User: What is the target, and how does the starting design sit on it?

Reply: The target is a putative pterin-4-alpha-carbinolamine dehydratase from unclassified Armatimonadota, possibly one domain of it, and the binder is a nanobody. All structures are predicted, and each mutation's effect is inferred from computation rather than measured.

Target: MERRKLDPHEIETMLPTLGGWSYNGEQIRKTFKFGSYKDGLVFAVAVGQLADRMDHHPDLFIGYQRVEVGLNTHDLGGISTFDFELARQIESLV

Starting nanobody: QVQLVESGGGLVQAGGSLRLSCAASGSISSLDIMGWYRQAPGKQREVVATSFSAGTTSYADSVKGRFTISRDNDKNTVDLQMNNLKPEDTADYYCRAYRISGGGDVYEYWGQGTQVTVSS

Computed backbone of the complex, before any changes:
């Protein structure tokens, strides 16, 4: 997969393919909810491994029974193809 | 090593039901995430349902209300009850599991699959 920055039209076209993700102008984001705090921690660790395999990492916020995931590509100054690929892999966990 | 073994696949008429079962064997601690995935001919593998060890479940939109995932943490098994089956549910169904070690390493396991065919 080519690692490249996406323009706003590409982001808008690709977001619906993920289900429940939004773009706030800086990151693509989704909040995942869990029936327990422990399941959220397990999810976050699994996401961490997916990120390490790609060498591409999200911001994670672990709240009560929820995990907020945020993705962008700092060195490209925006959203890249890798942000969407990692989001897709994260979706395979749930 | 952990081995996942699926069972319960077969041929069923549209509107019918099947129950898939997946059992983990080998030297095991508890599995943190277990789930069912499917791959229809010519399509990419997709998630069907997942179950986290403390009870959280998730379902693909296409199966919500028809499929139910359940797990037994003591036996490290996960089942998928499939009701009101449709021809588009025809696929190879795979069990997947994740285990997180005390050191934070994540181990992923896949079964070899079980075939489900839904005839119209």
């Amino acid at each position: 997969m080519e690692r490249r920055k996406l323009d706003p039209h590409e982001i808008e076209t690709m977001l619906p393919t993920l289900g429940g993700w939004s773009y706030n102008g800086e990151q693509i984001r989704k909040t995942f909810k869990f029936g327990s705090y422990k399941d959220g921690l397990v999810f976050a660790v699994a996401v961490g491994q997916l990120a390490d395999r790609m060498d591409h990492h999200p911001d994670l916020f672990i709240g009560y029974q929820r995990v907020e995931v945020g993705l962008n590509t700092h060195d490209l100054g925006g959203i890249s193809t890798f942000d969407f690929e990692l989001a897709r892999q994260i979706e395979s966990l749930v | 090593q952990v081995q996942l073994v699926e069972s319960g696949g077969g041929l069923v008429q549209a509107g019918g039901s099947l129950r898939l079962s997946c059992a983990a064997s080998g030297s095991i601690s508890s599995l943190d995430i277990m789930g069912w995935y499917r791959q229809a001919p010519g399509k990419q593998r997709e998630v069907v349902a997942t179950s986290f060890s403390a009870g959280t479940t998730s379902y693909a939109d296409s199966v919500k209300g028809r499929f139910t995932i359940s797990r037994d943490n003591d036996k490290n098994t996960v089942d998928l009850q499939m009701n009101n089956l449709k021809p588009e549910d025809t696929a190879d169904y795979y069990c997947r599991a994740y285990r997180i070690s005390g050191g934070g390493d994540v181990y992923e396991y896949w079964g070899q699959g079980t075939q489900v065919t839904v005839s119209s």

Numbering is sequential along each chain, with no antibody scheme. The nanobody's CDR2 loop surrounds target Asp39, and its Phe52 rests against target Phe34, Val42, Phe43 and Val94. CDR1 touches target Val42, CDR3 follows that helix to Arg53, and the framework meets Ser92. Each variant is built on, and compared with, the best so far: the working design.

User: What happens with T50F and F52Y?

Reply: The predicted effect is strongly negative, and no reliable pose emerges. These CDR2 mutations replace Thr50, which hydrogen-bonds to the target's Leu93 backbone, and add a hydroxyl to Phe52. Crowding is plausible, but unconfirmed.

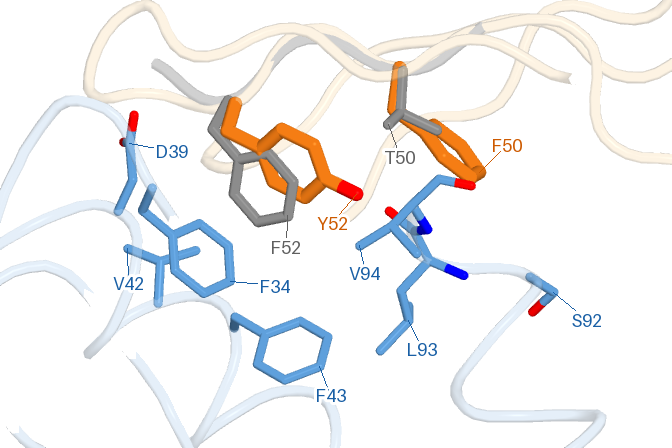
T50F and F52Y overlaid on the earlier pose near target Phe43 and Leu93, with old side chains gray, new ones orange and the target blue. Here and below, any dashes link polar atoms that lie close in one sampled model; only those that persist from model to model count as bonds in the text.

User: And S58K with Y98F?

Reply: Computed binding goes up, making this the working design. In CDR2, Ser58 touched only target Val94; the longer lysine also reaches Phe34 and hydrogen-bonds to the Lys33 backbone. In CDR3, Phe98 keeps target Leu93 but leaves Ala46. The lysine's reach may help, though neither mutation is tested alone.

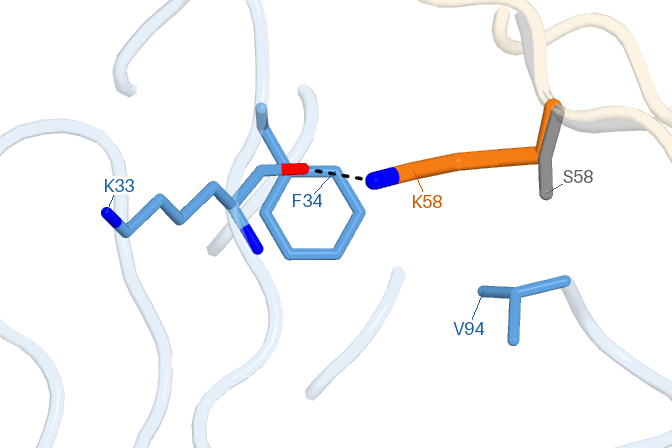
S58K beside target Lys33, Phe34 and Val94.

User: What about T50P and K58R?

Reply: Computed binding falls sharply. Proline still touches target Leu93 but cannot donate a hydrogen bond to its backbone. Arginine keeps the bond to target Lys33 while losing Phe34. Either loss could matter.

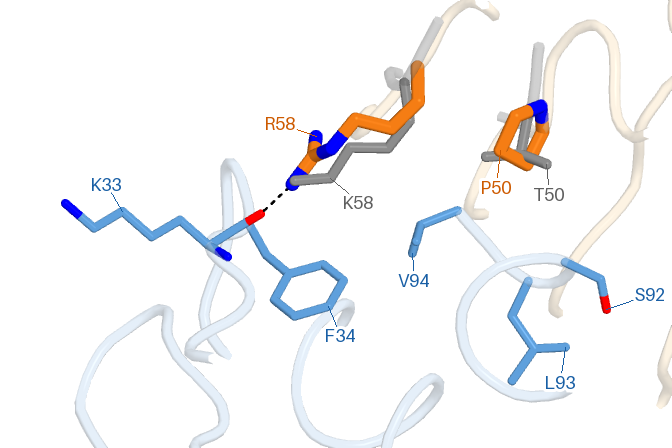
T50P and K58R near target Lys33, Phe34 and Leu93.

User: How do F52L and F98I fare?

Reply: Their predicted effect is negative. Leu52 retains target Phe34 and Asp39 but misses Val42, Phe43 and Val94, and Ile98 only grazes Leu93. Binder Thr50 also loses its hydrogen bond. The smaller side chains probably underfill this hydrophobic surface.

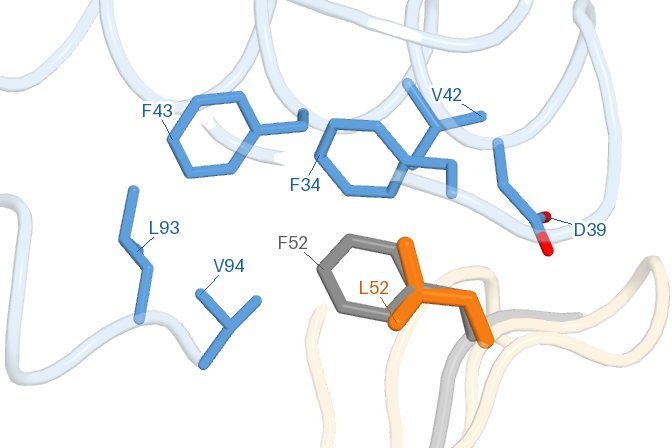
F52L near target Phe34, Val42 and Phe43.

User: What do T56Y and I100V do?

Reply: They send computed binding far down. Tyrosine gains target Val94 but gives up Thr56's hydrogen bonds to Gly35 and Asp39, keeping only the one from its own backbone to Asp39. In CDR3, Val100 holds target Val45 but loses Val42. Binder Thr50 and Lys58 lose their bonds too, suggesting a wider disturbance of CDR2.

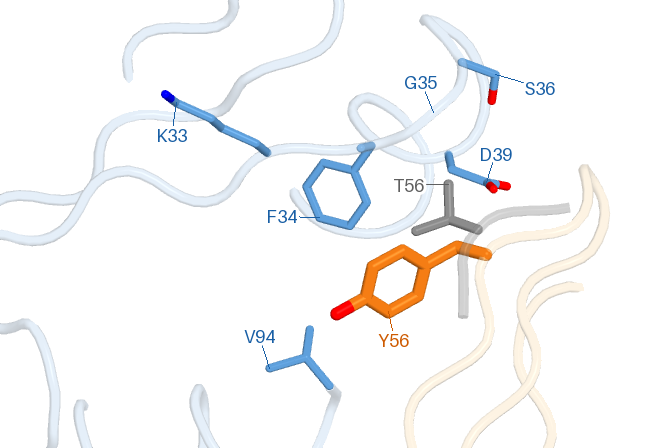
T56Y beside target Phe34, Gly35 and Asp39.

User: Suppose I100V is paired with F52L?

Reply: The predicted effect is large and negative. Both shorter side chains lose target Val42, Leu52 also misses Phe43 and Val94, and binder Thr50 lets go of Leu93. Thinning two contacts on one patch may compound the cost.

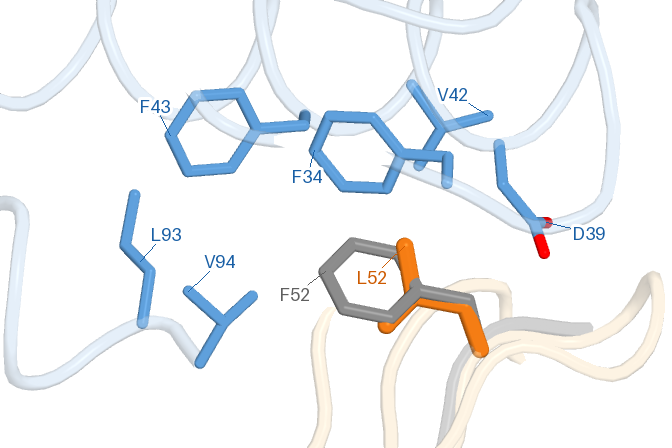
F52L facing target Val42, Phe43 and Val94.

User: And F52W with G104N?

Reply: Computed binding drops steeply. Tryptophan keeps all of Phe52's partners, and Asn104 in CDR3 brushes target Val45, where glycine had no steady contact. However, binder Thr50 loses its hold on target Leu93, perhaps displaced by the larger ring.

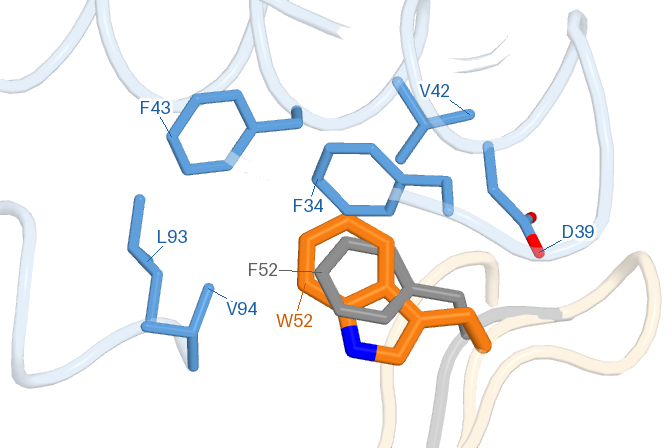
F52W among target Phe34, Phe43 and Leu93.

User: What comes of T56I and I100P?

Reply: A strongly negative predicted effect, with no trustworthy pose. Isoleucine lacks the hydroxyl Thr56 offers target Gly35 and Asp39, and proline constrains the CDR3 backbone beside Val42 and Val45. Either explanation is tentative.

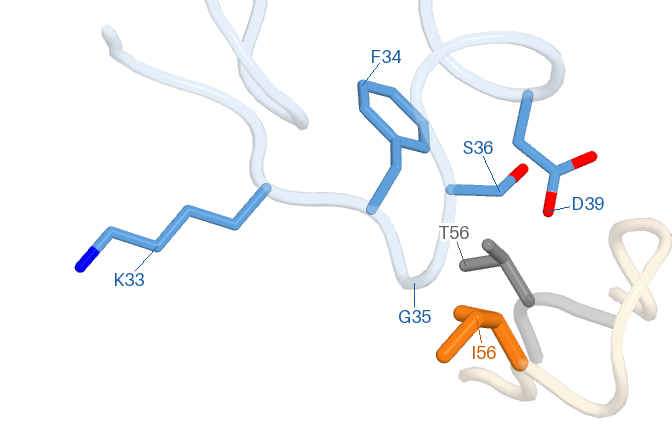
T56I near target Gly35 and Asp39.

User: How about F52L with T56Y?

Reply: Computed binding goes down a long way. Leu52 again covers less hydrophobic surface, and Tyr56 again forfeits threonine's side-chain hydrogen bonding. Binder Thr50 loses its bond, and binder Arg96 ends up near target Arg53, where like charges may repel.

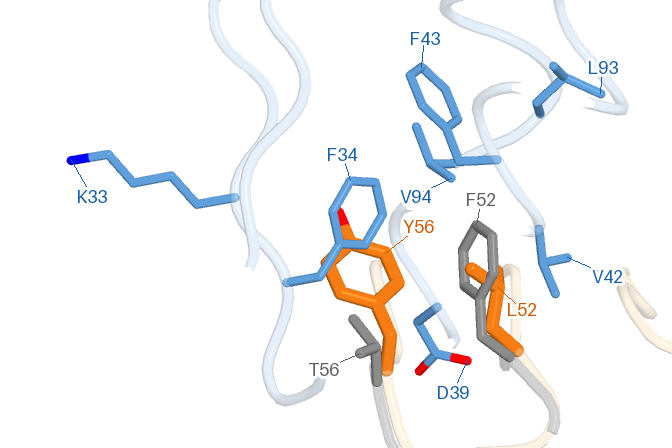
F52L and T56Y near target Phe34, Asp39 and Phe43.

User: What about A54G and R99L?

Reply: The predicted effect is positive, and both carry forward into the working design. Gly54 drops alanine's contact with target Lys38 but keeps the backbone bond to Asp39. Position 99 in CDR3 has no steady contact before or after. The contacts don't explain the gain; glycine might ease the CDR2 turn, or removing a positive charge might help.

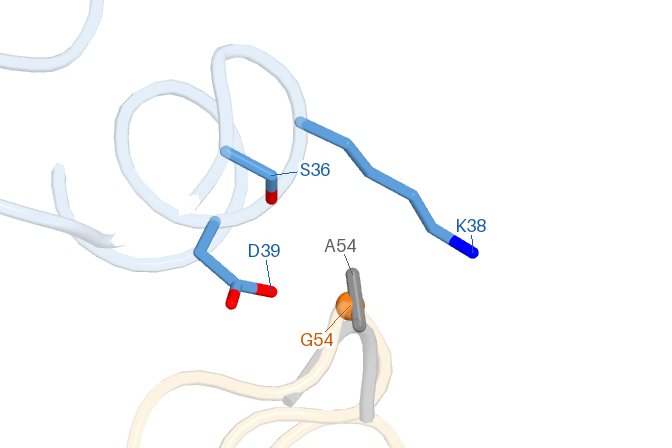
A54G beside target Ser36, Lys38 and Asp39.

User: And K58Y with I100P?

Reply: Computed binding declines greatly. Tyr58 keeps the bond to target Lys33 and touches Phe34 and Val94, but Pro100 loses Val45 and scarcely meets Val42. Binder Gly55 also loses its bond to target Asp39. Those losses may account for the decline.

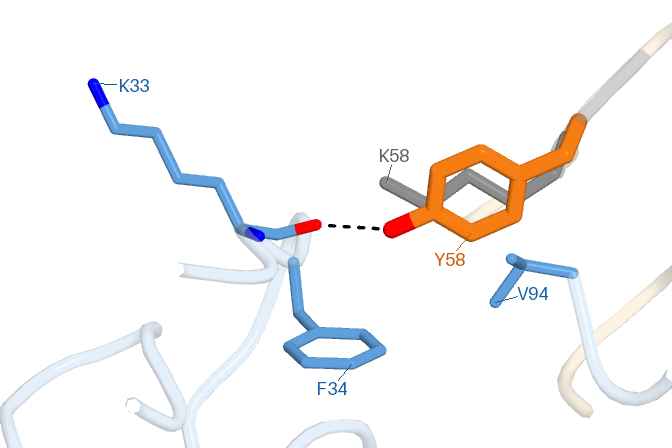
K58Y beside target Lys33, Phe34 and Val94.

User: What follows from G54R and I100L?

Reply: The predicted effect is negative. Leu100 preserves the contacts with target Val42 and Val45. Arg54 keeps the backbone bond and adds packing, but brings a positive charge close to target Lys38, making repulsion a likely contributor.

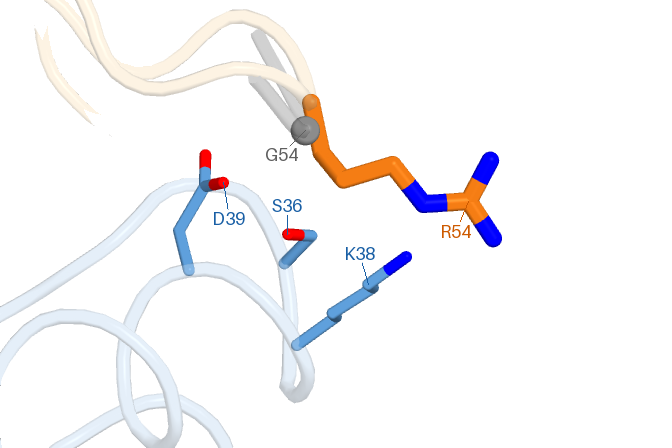
G54R near target Lys38 and Asp39.

User: How do I33T and F52Y do?

Reply: Computed binding is much lower. In CDR1, Thr33 hardly reaches target Val42, which isoleucine packed against. Tyr52 loses target Val94 and hydrogen-bonds to the Leu93 backbone, while binder Thr50 loses its bond there. The two hydroxyls may compete for one partner.

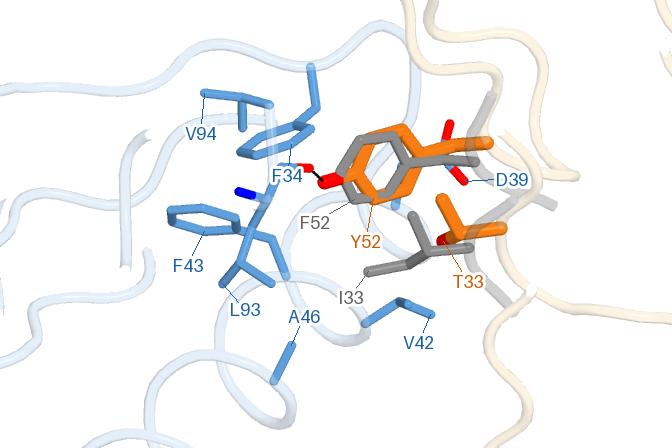
I33T and F52Y near target Val42, Leu93 and Val94.

User: And L31D with D32N?

Reply: Computed binding rises, so this becomes the working design. In CDR1, Leu31 had no steady contact, whereas aspartate forms a salt bridge with target Lys38 and packs against Val42. Asn32 only skims Val42, and binder Phe52 loses it, while binder Phe98 gains target Leu50. The charge pairing is a plausible cause, though it isn't isolated.

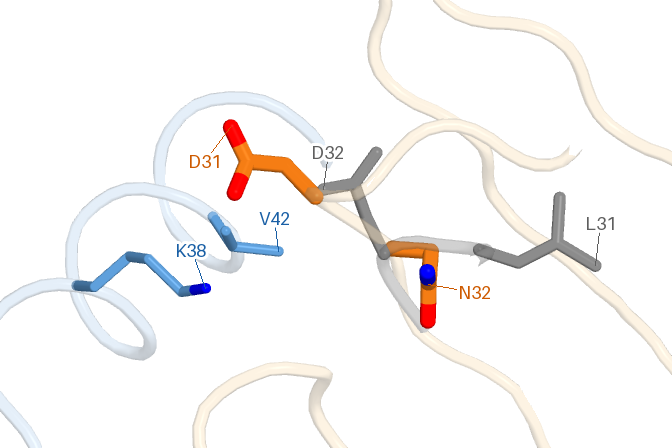
L31D and D32N beside target Lys38 and Val42, with the old binder overlaid on the new pose.

User: What do G55K and K58Q give?

Reply: A large negative predicted effect. Lys55 keeps the backbone bond to target Asp39, but Gln58 loses the bond to Lys33, retaining only Val94. Replacing glycine might also strain the CDR2 turn.

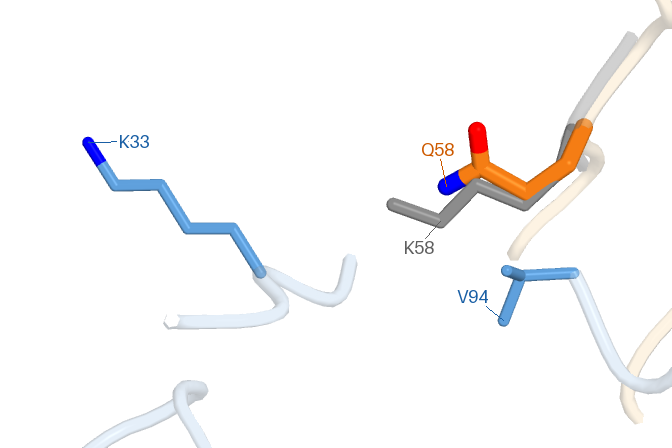
K58Q near target Lys33 and Val94.

User: What about I100A and V106T?

Reply: Computed binding is essentially unchanged, so the working design stays. Even alanine touches target Val42 and Val45, suggesting position 100 needs little bulk. In CDR3, Thr106 loses valine's contact with target Gln49, but binder Tyr107 picks it up, perhaps compensating.

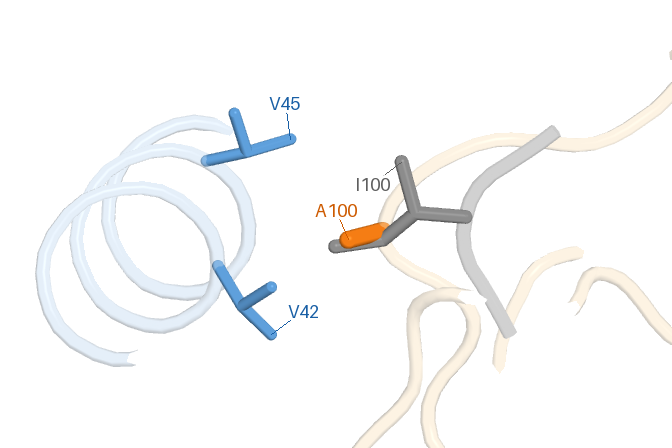
I100A beside target Val42 and Val45.

User: Which design comes out best overall?

Reply: The one carrying L31D, D32N, A54G, S58K, Y98F and R99L. Its predicted binding is far above the starting design's, and its modelled interface is confident.

Final nanobody: QVQLVESGGGLVQAGGSLRLSCAASGSISSDNIMGWYRQAPGKQREVVATSFSGGTTKYADSVKGRFTISRDNDKNTVDLQMNNLKPEDTADYYCRAFLISGGGDVYEYWGQGTQVTVSS

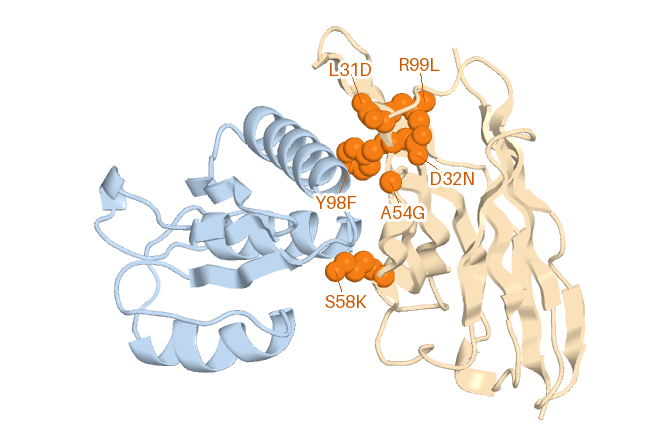
The final complex, with the target pale blue, the binder pale orange and side chains changed from the start as orange spheres.

User: So what does this target want from a binder?

Reply: Mutations came in pairs, so single-position preferences are inferences. The predictions favor a CDR2 with phenylalanine at 52 against target Phe34, Phe43 and Val94, and small hydroxyl side chains at 50 and 56: threonines bonding to target Leu93 and to Gly35 and Asp39. They also favor glycines at 54 and 55, whose backbones hold target Asp39, and lysine at 58, reaching the Lys33 backbone.

Around that core, the best design pairs binder Asp31 with target Lys38, sets Ile33 and Ile100 against Val42, and lays Phe98 on Ala46, Leu50 and Leu93. Its Tyr37 and Arg96 bond to target Ser92, and its Glu108 pairs with Arg53, though these were never varied.

The predictions argue against resizing binder Phe52, replacing either threonine, putting proline at 100, bringing positive charge near target Lys38, or disrupting binder Thr50's hydrogen bond to the target's Leu93 backbone.